# Mutating a minibinder against ribosomal protein bS6

The target was small ribosomal subunit protein bS6 from Chlorobium phaeobacteroides.

Target sequence: MEIKKLYECTVIINGGLEDDAIAATMDEVRNVIAKNGGDIENVLEVGRRTMAYPIGKQTIGSYAHIEFRGEPSGLAAIETAFRYNENILRFLIVHLSTPLLEMRKRVEKYSVVIGSPEDQSEEDQQEESVAAKK

Starting minibinder sequence: SYYAMALRRLKEMVIPLVDPNLSSEEKVEQMEEIVLEISGKKYEDSSPEELFETADKIEAKAKEMANQ

Computed backbone of the complex, before any changes:
């Protein structure tokens, strides 16, 4: 029986590129994963960030995280394609093992309870002013 | 997705420190070595708070090396 595993690929694209070129590189990242048997389940595009270390002359990378399911045997082709892409500065593919997934589920449930106060205080003056005037 | 944010933060800090020519499995081994050296735990056994703390220490070391 085939064994597919869940991976998360983190890619750093050259942040000095224009937005269209970054988007095209992300399209290629998706195509390479799919071409090599990966079923993409989630893409989180973080955007441009300052890198902890420069890579060559580049100090800004465009970061994205791609979750996909695939066979371990397909990783080498994905890695080779990413290495040949001059617009991909760095990448790292991590297996999301069962213990990691269980930890994510527990913390996700807990953070819904904990992280509540996303407050749009931009409208706070309306409530205050209603009470203060008239 | 607090754990997911913590793991992603760690990976973002580690990626420039691992050898880009290695396979992904070998890069993850290098990441594990770095995490063990700094925190004394495997990243798989770490809480989100421990992952964020480890990532912050990696970032601080990166900045220290850049200032030499």

All interfaces were generated by a model and the effects on binding were predicted from them, so neither was measured.

## S24P

Binder S24, in helix 2, hydrogen-bonded to target E79 through both backbone and side chain and lay against target I93. With proline there, the variant was a poorer predicted binder than the starting design, which remained the baseline. P24 only rested against E79, and binder K27 lost its hydrogen bond to the target F91 backbone. Proline has neither a hydroxyl nor a backbone NH, which probably explained the setback.

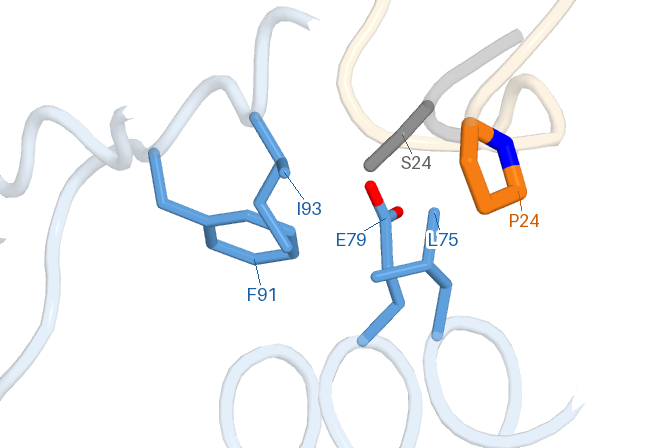
Close-up of S24P, with the old side chain in gray, the new one in orange and target L75, E79, F91 and I93 in blue. In every panel, a dashed line is a polar contact in that particular model; a bond that most other predictions lack is treated as absent in the text.

## P20W

Tryptophan replaced P20, a binder loop residue that touched target R90. The variant came out behind in the prediction. W20 kept that contact and reached target R83, including through a backbone hydrogen bond, but binder K27 lost its bond to target F91. The loop may have benefited more from proline's rigidity than from added surface.

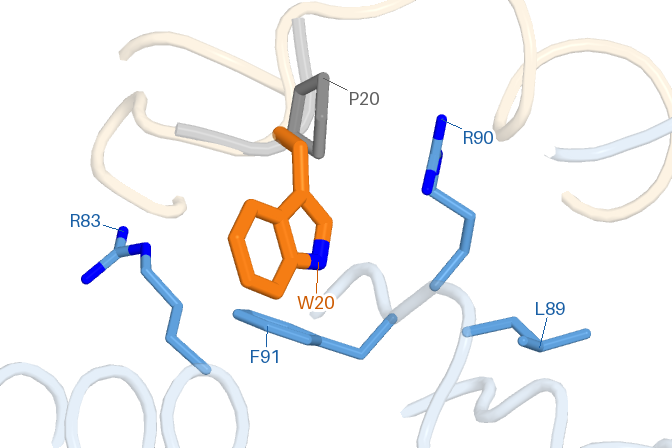
P20W beside target R83, R90 and F91.

## E12V

In binder helix 1, E12 formed a salt bridge with target R49, hydrogen-bonded to target H65 and touched target Y63. Valine was predicted to be tolerated, with no clear gain, and was not kept. V12 retained only the Y63 contact. The polar interactions may have done little more than repay the cost of taking glutamate out of water.

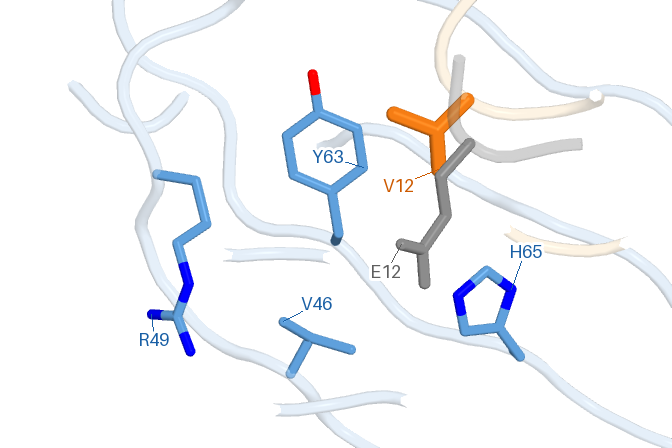
E12V with target V46, R49, Y63 and H65.

## P16F

P16, also in binder helix 1, touched only target Y53. Changing it to phenylalanine was predicted to strengthen binding, and this variant became the baseline. F16 reached target I12, M51, A52, Y53 and I55. The larger side chain probably covered a mostly nonpolar patch that proline had left open.

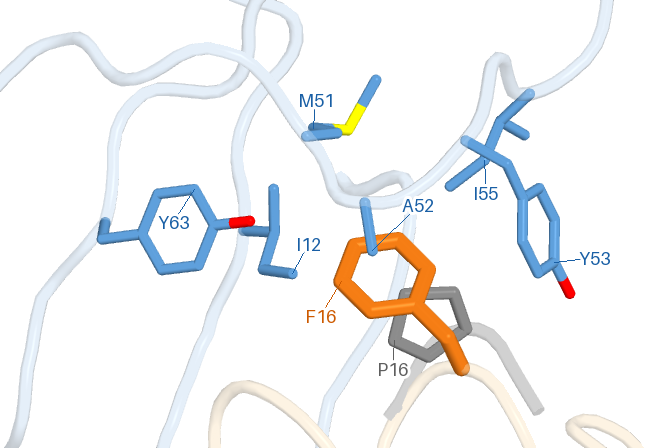
P16F among target I12, M51, A52, Y53 and I55.

## I15M

The neighboring binder residue, I15, sat on the target's strands against T10, I12, R90 and L92. Methionine left predicted affinity about level with the P16F baseline, so isoleucine stayed. M15 kept those partners and added target F91, suggesting that a flexible hydrophobic chain of similar size could do the same job.

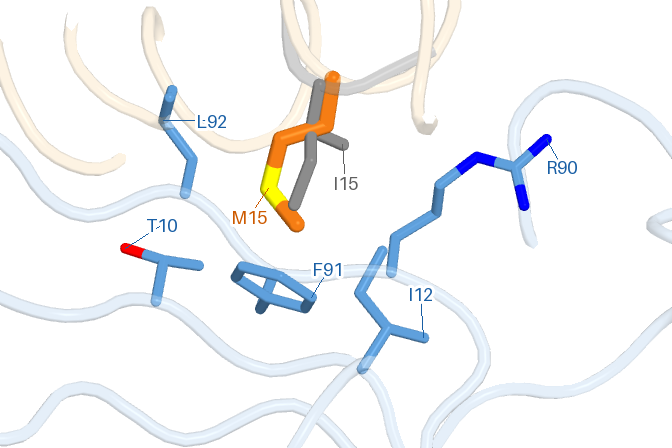
I15M against target T10, I12, R90, F91 and L92.

## I15E

Glutamate put a charge where binder I15 had met target T10, I12, R90 and L92. Predicted affinity was far lower. E15 formed a salt bridge with R90 and still touched L92, but lost T10 and I12. The ion pair apparently could not make up for placing a carboxylate in a largely hydrophobic site.

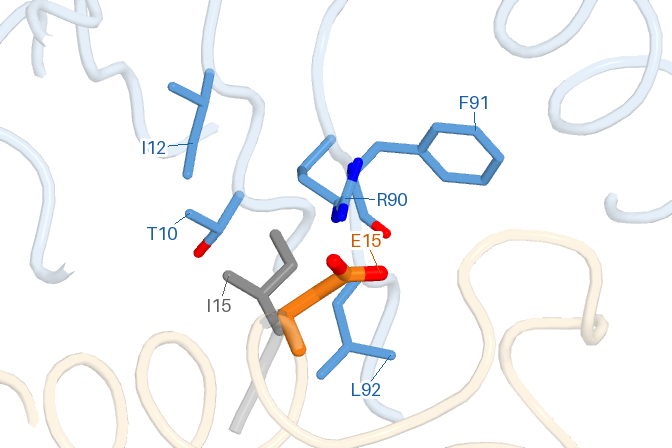
I15E with target T10, I12, R90 and L92.

## Y2F

This mutation removed the hydroxyl from Y2, which leaned on target V107 from the start of binder helix 1. The prediction was essentially unchanged, and tyrosine was retained. F2 had no persistent contact with the target, so the V107 contact probably contributed little.

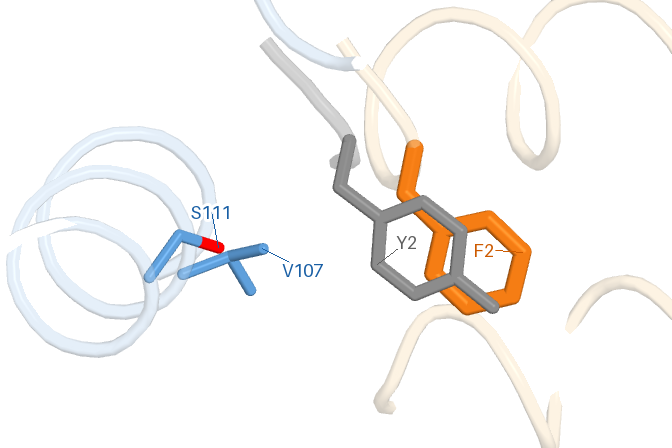
Y2F near target V107 and S111.

## S1K

In the baseline, the binder's N-terminal S1 lay against target E108 and hydrogen-bonded to it. Lysine made a much poorer predicted binder. Despite a charge complementary to E108, K1 found no stable partner, and binder Y2 lost contact with target V107. A short polar side chain may have suited the spacing better.

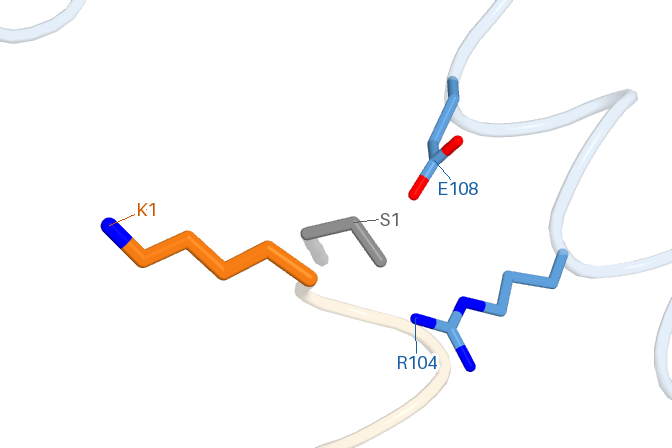
S1K near target R104 and E108.

## K11M

Binder K11, in helix 1, made a salt bridge with target E8, hydrogen-bonded to the E8 backbone and to target T10, and touched target L92 and V94. The methionine variant came out far ahead in the prediction, making K11M/P16F the baseline. M11 lay against the same residues without the polar bonds, and binder Y43 gained contact with V94. A likely reason was that methionine filled the site without the cost of partly burying a charge.

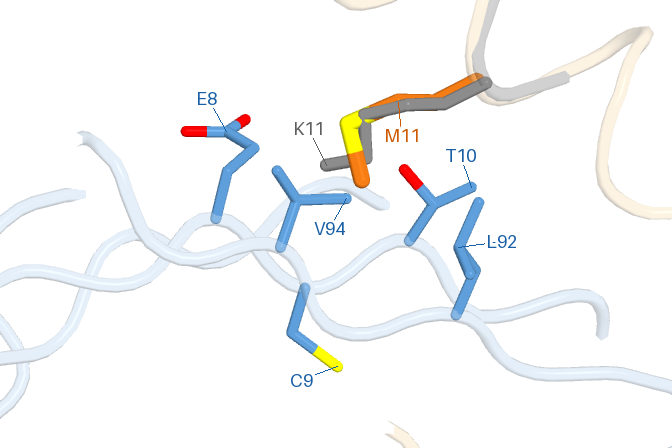
K11M among target E8, T10, L92 and V94.

## A66R

Near the end of binder helix 3, A66 touched target Y53. Arginine was predicted to weaken binding relative to K11M/P16F. R66 kept Y53 and added target P54, so the contacts did not explain the decline, although the new charge gained no salt bridge.

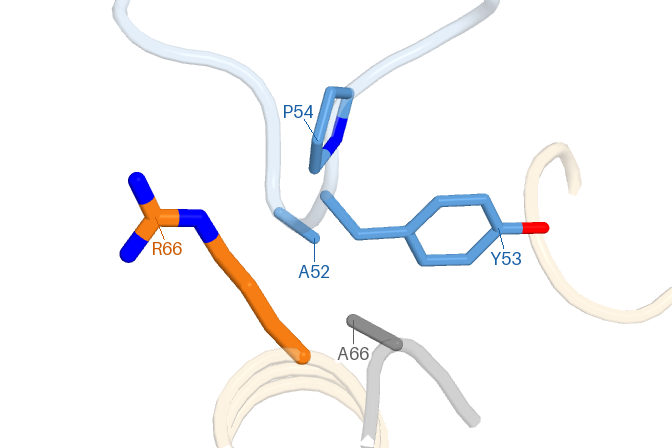
A66R beside target A52, Y53 and P54.

## I15W

Tryptophan took the place of binder I15, which in this baseline contacted target I12, R90, F91 and L92. The mutation was predicted to be severely damaging. The variant could not be placed reliably on the target, leaving no new contacts to interpret. The indole may simply have been too bulky for the site.

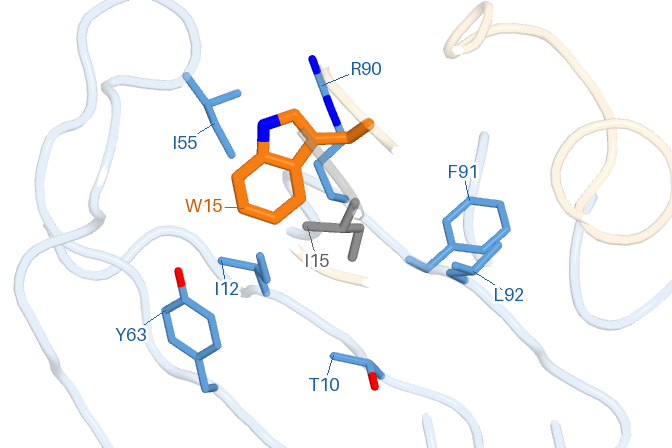
I15W with target I12, R90, F91 and L92 among the surrounding residues.

## A4V

A4, in binder helix 1, had no lasting contact with the target. The valine variant came out about even in the prediction and was not carried forward. V4 reached target R104, while binder R8 exchanged its salt bridge with target E67 for a hydrogen bond to target N42. These and other shifts may have canceled out.

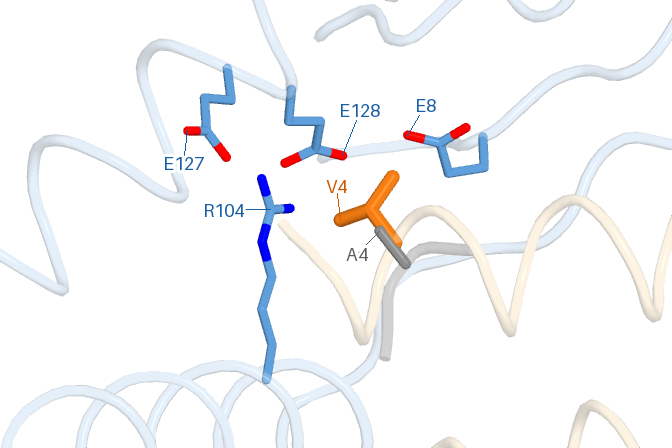
A4V with target E8 and R104.

## F16L

Binder F16 lay against target I12, M51, A52 and Y53, with a backbone hydrogen bond to Y53. Leucine was predicted to be tolerated but offered no advantage, so phenylalanine stayed. L16 touched target A52 and I55. The position therefore seemed to favor a sizable hydrophobic group without requiring an aromatic ring.

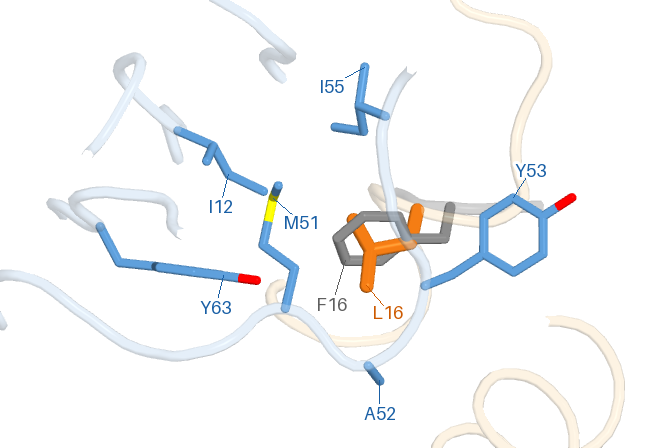
F16L among target I12, M51, A52, Y53 and I55.

## I15H

Histidine brought a polar ring to the spot where binder I15 met target I12, R90, F91 and L92. Predicted affinity was lower. H15 kept all those neighbors, though binder E12 lost its salt bridge with target R49. As with glutamate, polarity probably suited this site poorly.

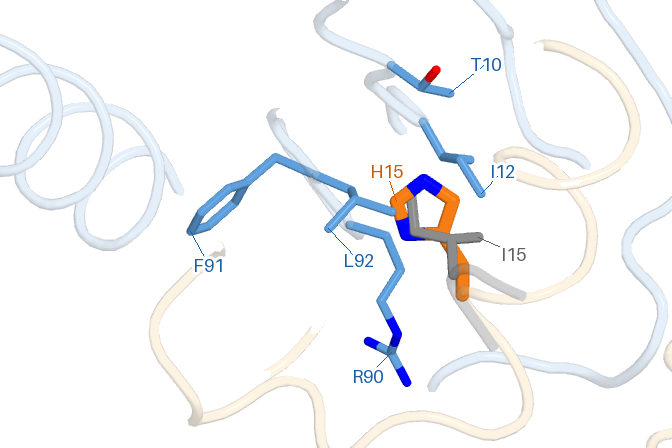
I15H against target I12, R90, F91 and L92.

## Y43W

From a binder loop, Y43 contacted target V94 and L100. Tryptophan made neither a better nor a poorer predicted binder, and the baseline held. W43 touched the same residues, while binder E44 lost contact with L100. The larger ring apparently found nothing more to use.

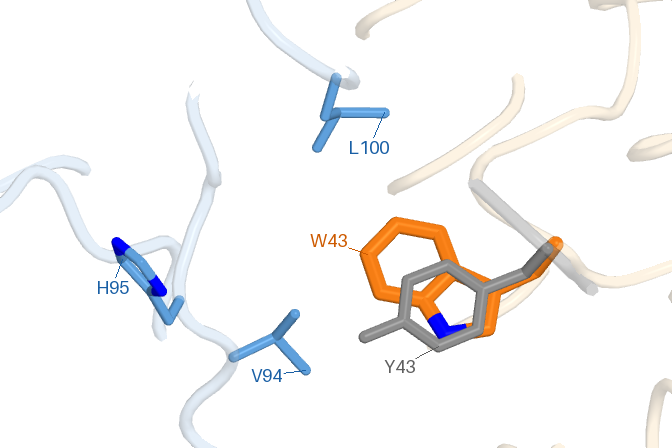
Y43W beside target V94, H95 and L100.

## M11H

Binder M11, resting on target E8, T10, L92 and V94, was changed to histidine. Predicted affinity stayed about the same, and methionine was kept. H11 hydrogen-bonded to E8 and still touched L92 and V94. Since histidine is often uncharged, this fitted the idea that the earlier gain came from removing lysine's charge.

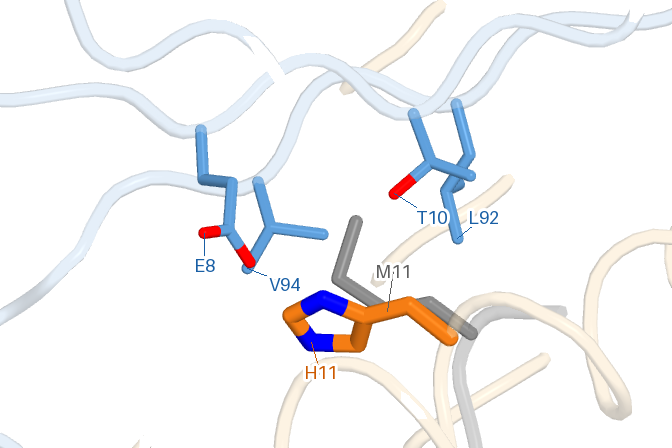
M11H among target E8, T10, L92 and V94.

## S1R

Arginine replaced binder S1, the hydrogen-bond partner of target E108. This variant fell far behind in the prediction. R1 settled on no target residue, echoing the lysine result. Both long, positive side chains gave up the E108 interaction, a plausible cause of the decline, though perhaps not of its full size.

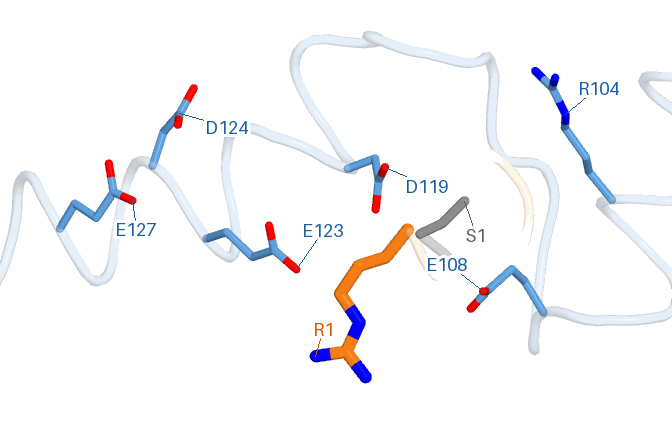
S1R with target R104, E108, D119, E123, D124 and E127.

## K63L

K63, in binder helix 3, only grazed target A52. Mutating it to leucine was predicted to be damaging. L63 was just as marginal to the interface, so the contacts offered no explanation.

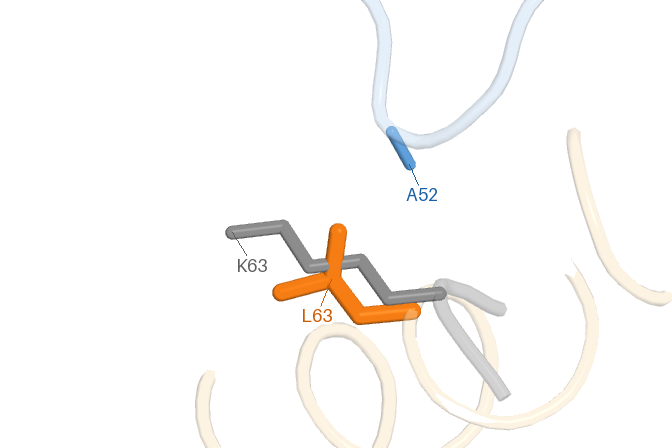
K63L near target A52.

## E12I

Binder E12 still paired with target R49, hydrogen-bonded to target H65 and touched target Y63. Isoleucine was predicted to weaken binding greatly. The new side chain touched Y63 and H65 without the polar bonds, and binder M11 lost contact with target T10. Valine had shed the same bonds harmlessly, so their loss alone was an insufficient explanation. Isoleucine's extra bulk or the changed baseline may have mattered.

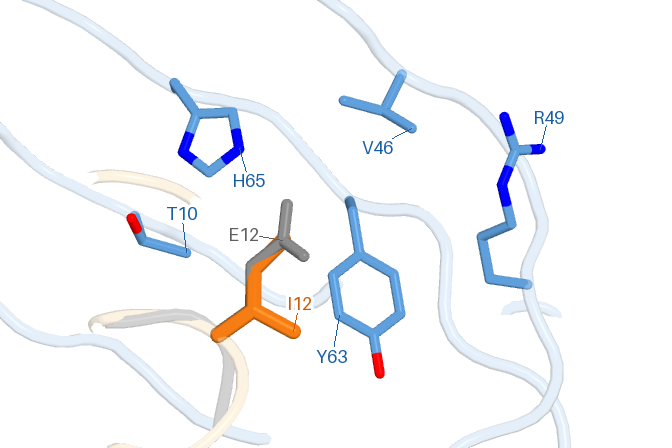
E12I with target T10, R49, Y63 and H65.

## K11M/P16F

The best design overall carried K11M/P16F. It was a far better predicted binder than the starting design, and its interface was modeled with confidence.

Final sequence: SYYAMALRRLMEMVIFLVDPNLSSEEKVEQMEEIVLEISGKKYEDSSPEELFETADKIEAKAKEMANQ

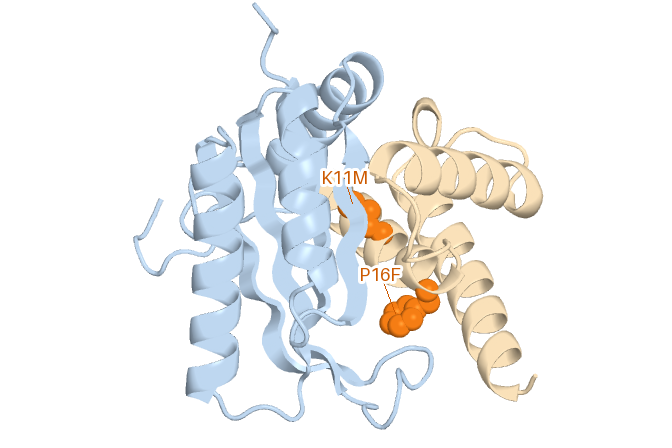
The whole final complex, with the target in pale blue, the binder in pale orange and the K11M/P16F side chains as orange spheres.

## What the predictions favored against bS6

The predictions favored a largely uncharged patch on binder helix 1, facing the target's strands and the loop around target Y53. Binder position 11 did best with methionine or histidine over target L92 and V94, and position 16 with phenylalanine or leucine. Position 15 called for a medium-sized hydrophobic residue, isoleucine or methionine, while charge, polarity and great bulk all fared worse.

Around this patch, the preferred binder kept S1 facing target E108, S24 facing target E79 and P20 against target R90. Glutamate was a safe choice at binder position 12, where valine was tolerated in the starting design but isoleucine was very costly later. Other changes to avoid were long, positive side chains at position 1, proline at 24, tryptophan at 20, and K63L or A66R in helix 3. An added contact or salt bridge did not by itself raise predicted affinity, and both gains came from placing hydrophobic side chains against nonpolar parts of the target.